The target is NapD, a chaperone from the Vibrionaceae. The site is a surface formed mostly by β-strands, mixing hydrophobic, charged and polar side chains, and the binder is a 117-residue nanobody.

Target sequence: MNEYHVSSLVVHAAAEQIESVTSEIEKIPGAEVPASSEVGKLVVVIEGESRGGLLDKFEQIKALPGVLAATLVFHQVEEEEPDNALEGVGQ

Starting nanobody: QLQLVESGGGLVQAGGSMRLSCAASGFIGGHEMGWHRQAPGKQRELVAKIFLDVTSYDDSVKGRFTISRDNTKNTVYLQMNSLKVEDTAVYYCAAVLRVYGRSYQYWGQGTQVTVSS

Structure prediction before any mutation:
């Protein structure tokens, strides 16, 4: 089982650029924006198999046009995939 | 395996207030947490969610419901004010863990909320 890294970030975007910042972040492999506010506060989750790869993605996000600030809030390392719990997605 | 247990449901008159609690068996400070509800004969629907300090709400409950959490108690709350008969449902707590390129969702058993006119 390889190490797997997950970080949660708070990203502040300029109000007029919320959509473009979100779109650019979601183009980054292993990055997604699961939550956002109308005032430009975005929750960003980045994942990868190495700490260096995550740091690269974090720096890439910080450099995007429209990003005013980015802060790493939470970081965890998983060494085992979770047991097969029933996923509750009723899609 | 993360376990979630809801409490605080019951009978309340329209216009009243109620607070639901969801106790988690482990740390939830980095998880996306949410409340869903299922009314009789309807599909389960998202009501509110919180990830870090960012919250969002279904339009039908905006301004009336507030989601919050206390990470020291591994507990998530749903404060429900100005309750309406159409808020009657079983309310479920959910947690989402994002890892290994997948989303893992965990559910509580539900707590009944009944709003009488």
């Amino acid at each position: 089982m390889n190490e797997y890294h997950v970080s949660s970030l708070v990203v502040h975007a300029a109000a007029e650029q919320i959509e473009s910042v979100t779109s650019e972040i979601e183009k980054i492999p292993g990055a997604e924006v699961p939550a956002s506010s109308e005032v430009g506060k975005l929750v960003v989750v980045i994942e990868g198999e190495s700490r260096g790869g995550l740091l690269d993605k974090f720096e890439q996000i910080k450099a995007l046009p429209g990003v005013l600030a980015a802060t790493l809030v939470f970081h965890q390392v998983e060494e085992e995939e979770p047991d097969n719990a029933l996923e509750g997605v009723g899609q | 395996q993360l376990q979630l247990v809801e409490s605080g449901g019951g009978l309340v008159q329209a216009g009243g207030s109620m607070r639901l609690s969801c106790a988690a068996s482990g740390f939830i400070g980095g998880h996306e947490m949410g409340w869903h509800r299922q009314a009789p004969g309807k599909q389960r629907e998202l009501v509110a969610k919180i990830f870090l300090d960012v919250t969002s709400y279904d339009d039908s409950v905006k301004g009336r419901f507030t989601i919050s959490r206390d990470n020291t108690k591994n507990t998530v709350y749903l404060q429900m004010n100005s309750l309406k008969v159409e808020d009657t449902a079983v309310y479920y707590c959910a947690a989402v863990l994002r890892v290994y390129g997948r989303s893992y969702q965990y559910w509580g058993q539900g707590t009944q909320v009944t709003v009488s006119s």

All structures and outcomes described here are computed predictions, not measurements. Residues are numbered sequentially along each chain. Each variant is built on and compared with the current lead, initially the starting nanobody.

The predicted binding call for Val54Leu + Tyr100Met is a loss. In the lead, Val54 of CDR2 nestles against target Ala35, Ser36, Lys41 and Val43, while Tyr100 of CDR3 lies against target Tyr4, Glu78 and Glu80 through Pro82. The variant cannot be placed reliably on NapD, and neither substitution can be blamed alone.

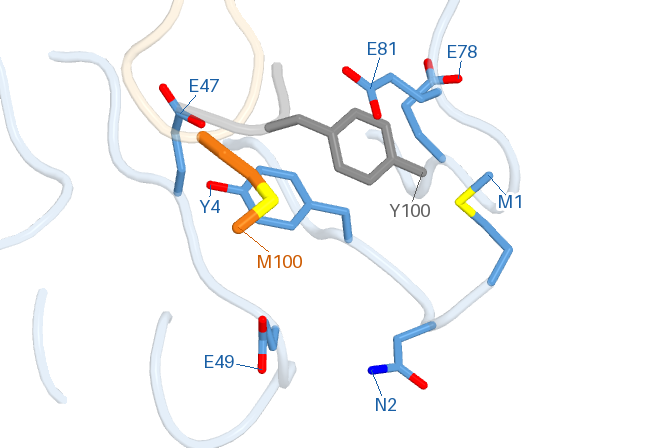
Tyr100Met is overlaid on the lead's pose near target Tyr4, Glu47 and Glu78, with the old side chain gray, the new one orange and target residues blue. These views use one predicted model apiece and draw its polar contacts as dashes; a bond that most other predictions lack is treated as absent in the text.

Gly30Phe + Leu52Phe is predicted to render the binder more potent. Gly30 of CDR1 only grazes the target, whereas Phe30 rests on target Phe74. In CDR2, Phe52 keeps leucine's contacts with target Ser8, Val43 and Val73 and also reaches Phe74. The rings plausibly bury more hydrophobic surface, although the binder also shifts and its Phe27 leaves Phe74. This variant becomes the current lead.

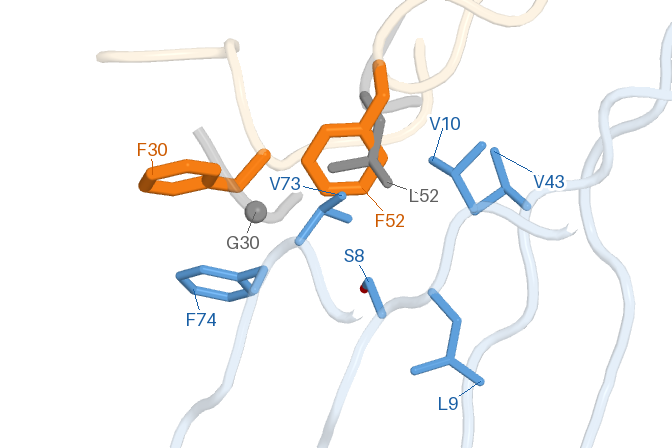
Gly30Phe and Leu52Phe are shown with target Ser8, Val43, Val73 and Phe74.

Following Phe30Lys + Val54Ala, the modelled complex shows severely impaired binding. No dependable pose emerges, but lysine puts a charge where a ring met target Phe74, and alanine offers less surface to target Ala35 and Val43. Either could be costly.

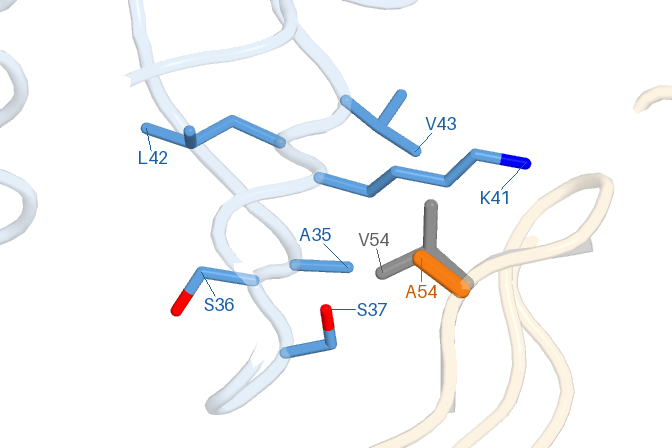
Val54Ala is overlaid on the lead's pose near target Ala35, Ser36, Lys41 and Val43.

For Arg98Tyr, the predicted result is a large loss. Arg98 of CDR3 forms a salt bridge with target Glu32 and lies against Pro34 and Val45. A neutral ring cannot replace that charge pairing, a likely cause, though the variant's placement is uncertain.

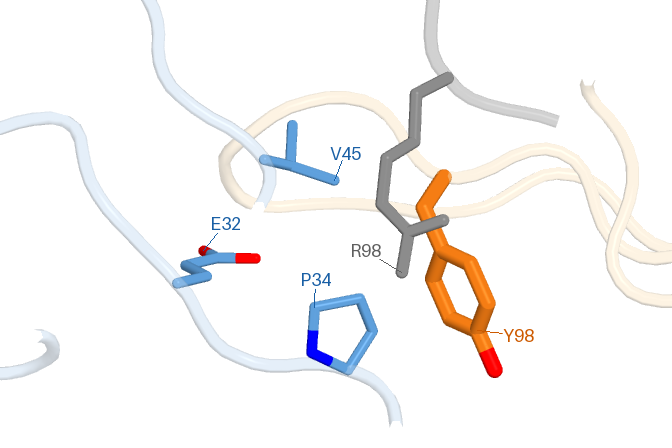
Arg98Tyr is shown with target Glu32, Pro34 and Val45.

Ser56Thr is expected to make the binder less potent. Ser56 of CDR2 only brushes target Ser36, while threonine hydrogen-bonds to that residue's backbone. The contacts do not explain the loss.

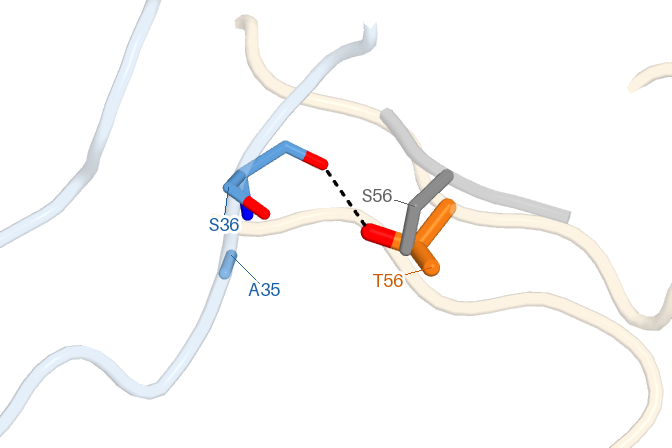
Ser56Thr appears beside target Ala35 and Ser36.

With Phe30Tyr + Gly101Pro, the complex shows improved predicted binding. Tyr30 keeps the ring contact with target Phe74. Gly101 skims target Tyr4 and Glu47, and Pro101 makes no lasting contact, yet binder Val99 now meets target Phe74 and Gln76, and the backbone of binder Tyr100 hydrogen-bonds to Gln76. Binder Phe52 lets go of Phe74. Proline may stiffen CDR3 in a useful shape, but the two effects are not separated here. Both substitutions enter the current lead.

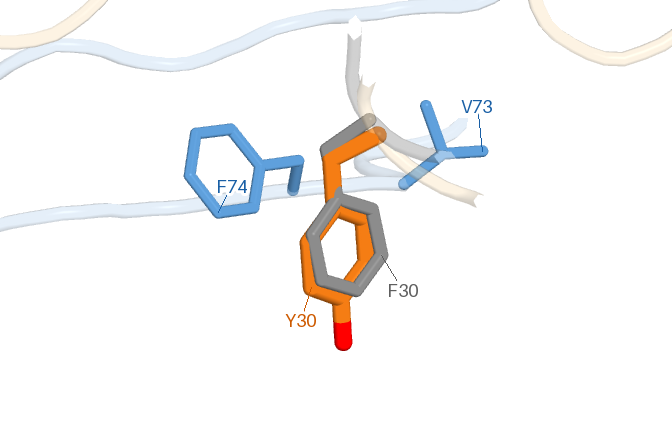
Phe30Tyr appears beside target Val73 and Phe74.

The computed call for Phe51Trp + Phe52Thr is a large loss. In the lead's CDR2, Phe51 covers target Pro34, Ala35, Val43 and Val45, and Phe52 covers target Ser8, Val43 and Val73. Tryptophan may be too bulky and threonine too small for this patch, but the variant has no trustworthy pose to inspect.

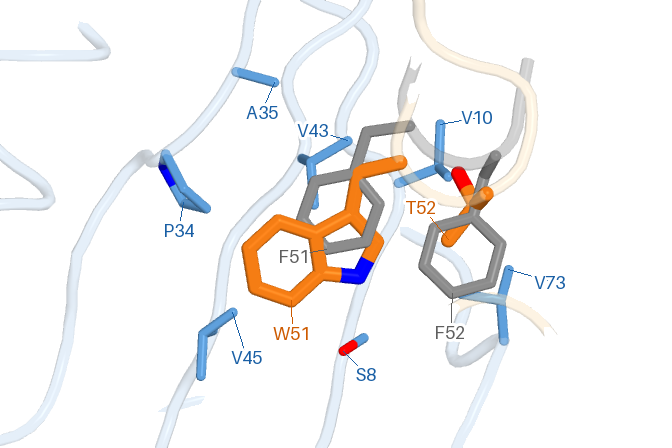
Phe51Trp and Phe52Thr are shown with target Ser8, Pro34, Val43 and Val73.

Asp53Tyr + Tyr100Phe is predicted to leave the binder far less potent. Position 53 of CDR2 trades a salt bridge with target Lys41 for contact with Val10. Binder Phe100 stays on target Tyr4 but exchanges Glu78 and the Gln76 hydrogen bond for Glu47 and Gly48. The new packing apparently fails to repay the lost polar interactions.

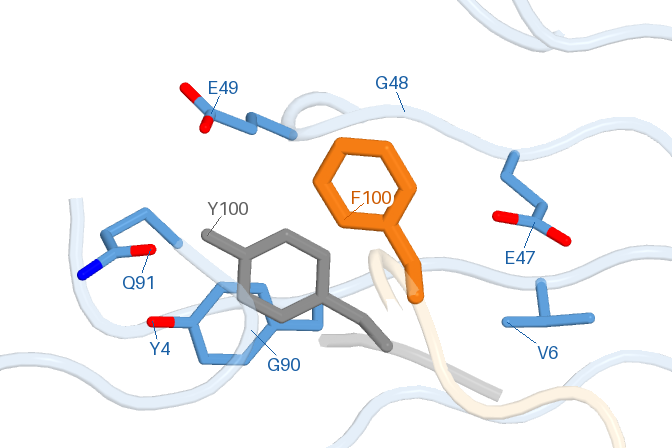
Tyr100Phe is shown near target Tyr4, Glu47 and Gly48, with the earlier binder overlaid on the new pose.

After Phe51Tyr, modelled binding improves. Both rings cover target Pro34, Ala35 and Val43, and tyrosine gives up Val45. No hydrogen bond to the target appears for the hydroxyl, so the contacts leave the gain unexplained. Tyr51 joins the current lead.

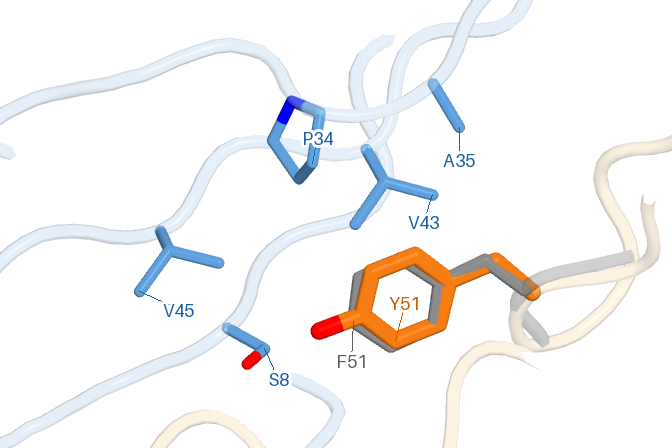
Phe51Tyr is shown with target Pro34, Ala35, Val43 and Val45.

The prediction for Arg98Asn + Tyr100Ser is a large loss. Asn98 forfeits the salt bridge to target Glu32 and merely grazes Val6. Ser100 still meets target Tyr4 and hydrogen-bonds to Glu47, but loses Glu78 and Gln76. Binder Val99 also leaves target Phe74 and Gln76, suggesting that the shorter side chains loosen much of CDR3.

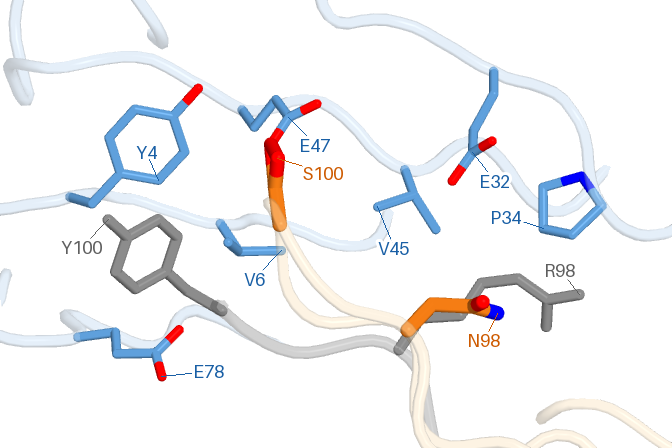
Arg98Asn and Tyr100Ser appear with target Tyr4, Glu32, Glu47 and Glu78.

Tyr51Leu + Asp53Gln is expected to render the binder much less potent. The pair removes both the ring over target Pro34 and the negative charge facing target Lys41. Either may matter, and the variant's position on NapD is unresolved.

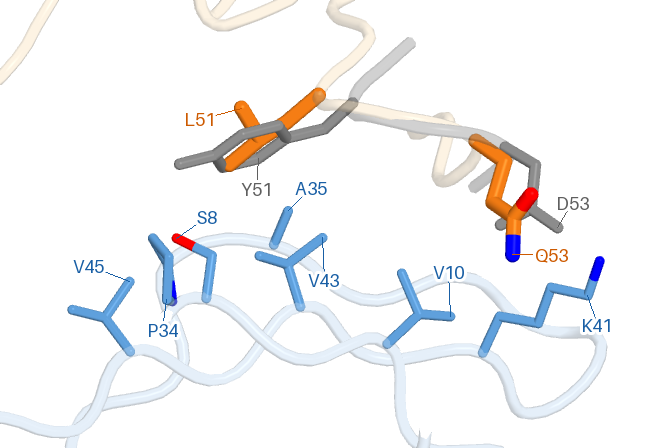
Tyr51Leu and Asp53Gln are shown with target Pro34, Ala35, Lys41 and Val43.

Following Tyr30Phe + Tyr51Met, computed binding falls sharply. Phe30 still rests on target Phe74, while Met51 keeps target Pro34 and Val43 but loses Ala35. The hydrogen bond from binder Tyr100 to target Gln76 also disappears. Flexible methionine may seat the binder less well than a ring, although the substitution at 30 could contribute.

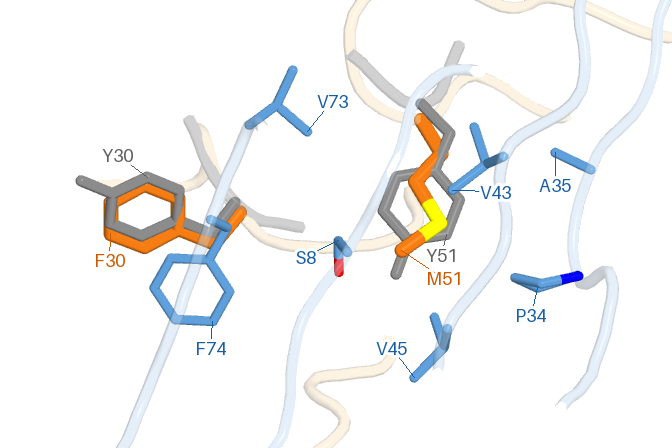
Tyr30Phe and Tyr51Met appear with target Pro34, Ala35, Val43 and Phe74.

The predicted call for Val99Thr is a loss. Threonine retains valine's contact with target Gln76 but not with Phe74. The two side chains are similar in shape, so the cost probably comes from replacing a methyl with a hydroxyl beside a hydrophobic ring.

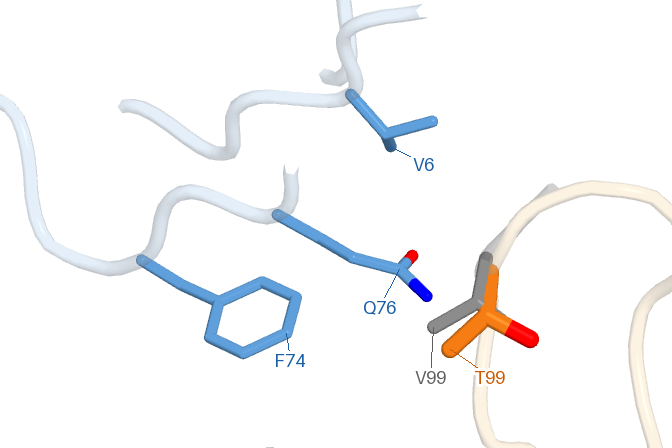
Val99Thr is shown with target Val6, Phe74 and Gln76.

Arg98Gly makes the binder far less potent in the prediction. Glycine loses target Glu32 and Pro34 and only skims Val6 and Phe74. The binder shifts, and its Val99 leaves target Gln76, which suggests that arginine helps anchor the loop.

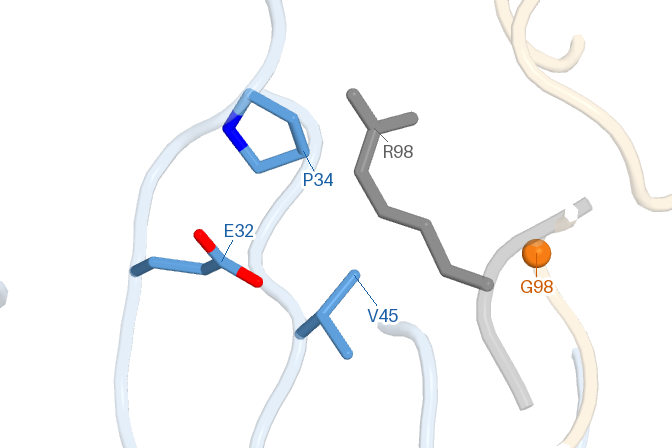
Arg98Gly appears beside target Glu32, Pro34 and Val45.

With Ser56Asn, the modelled complex shows impaired binding. Like threonine, asparagine turns a glancing contact with target Ser36 into a hydrogen bond to its backbone. Again the contacts offer no reason for the loss.

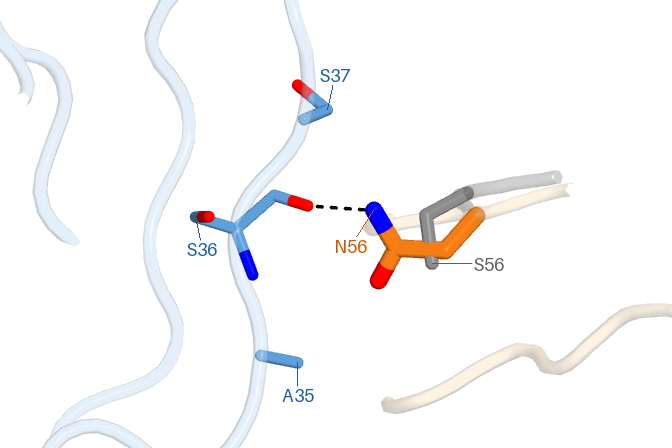
Ser56Asn is shown with target Ala35, Ser36 and Ser37.

For Val54Leu + Val99Gln, the computed result is a large loss, with no reliable placement. Leucine may crowd the space between target Ala35 and Val43, while glutamine brings a polar amide where valine met target Phe74. Their effects cannot be separated.

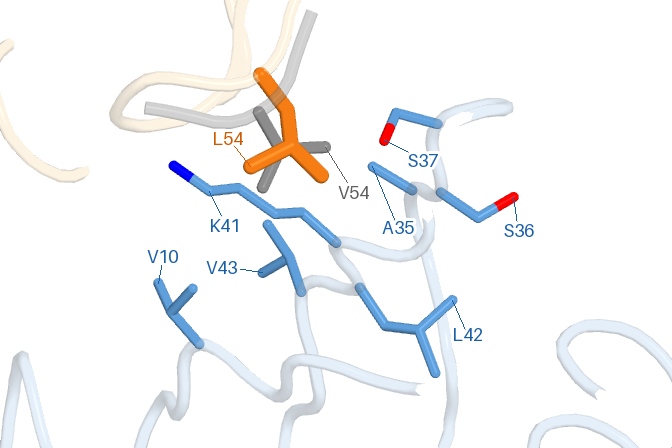
Val54Leu appears with target Ala35, Ser36, Lys41 and Val43.

Arg98Tyr + Val99Tyr is predicted to make the binder much less potent. Tyr98 lies on target Pro34 and Val45 without the Glu32 salt bridge. Tyr99 hydrogen-bonds to target Gln76 and Glu78 but leaves Phe74, and binder Tyr100 loses its own hold on Gln76 and Glu78. The new bonds seem to displace existing interactions while leaving the lost charge unreplaced.

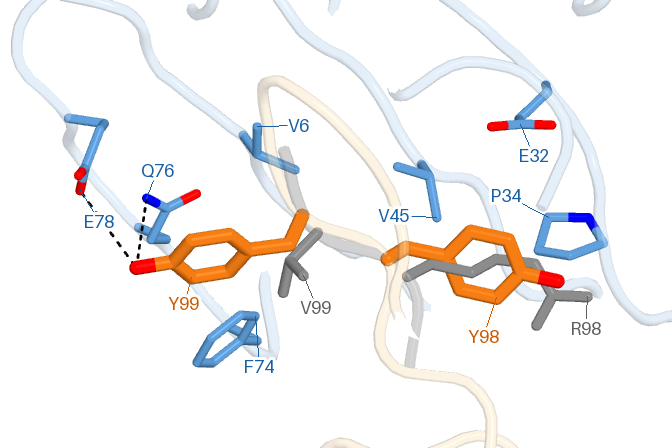
Arg98Tyr and Val99Tyr are shown with target Glu32, Pro34, Phe74, Gln76 and Glu78.

After Tyr30Ile + Ser56Ile, predicted binding is greatly impaired. Ile30 fails to keep tyrosine's contact with target Phe74, which binder His31 now meets. Unlike serine, Ile56 presses on target Ala35 and Ser36, and binder Val54 loses both. The missing ring and competition between neighbours may each contribute.

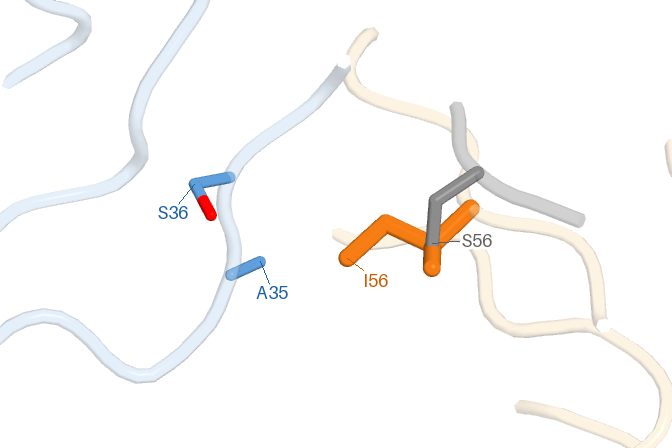
Ser56Ile appears beside target Ala35 and Ser36.

The best design overall carries Gly30Tyr + Phe51Tyr + Leu52Phe + Gly101Pro. It is predicted to bind far better than the starting nanobody, and its interface is modelled with confidence.

Final nanobody: QLQLVESGGGLVQAGGSMRLSCAASGFIGYHEMGWHRQAPGKQRELVAKIYFDVTSYDDSVKGRFTISRDNTKNTVYLQMNSLKVEDTAVYYCAAVLRVYPRSYQYWGQGTQVTVSS

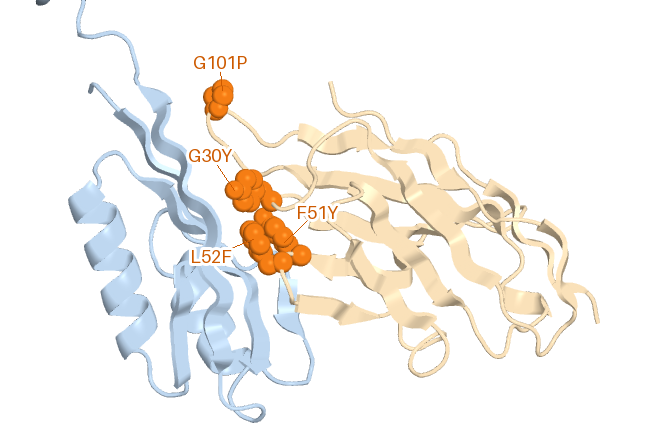
The final complex shows NapD in pale blue and the nanobody in pale orange, with side chains that differ from the start as orange spheres.

Against this face of NapD, the predictions favor aromatic binder residues over the hydrophobic surface: Tyr30 on target Phe74, Tyr51 on target Pro34, Ala35 and Val43, and Phe52 on target Ser8, Val10, Val43 and Val73. They also favor complementary charges, most clearly binder Arg98 against target Glu32. Binder Asp53 likewise pairs with target Lys41, and framework Lys62 with target Glu38, although binder Asp59 places a like charge nearby.

Compact valines appear to suit binder positions 54 and 99, with Tyr100 against target Tyr4 and Glu78 and Pro101 perhaps shaping the loop. The evidence is most direct at positions 51, 56, 98 and 99, which are substituted singly. The predictions argue against removing the rings or salt bridges, resizing Val54, making position 99 polar, or enlarging Ser56, even when that adds a hydrogen bond.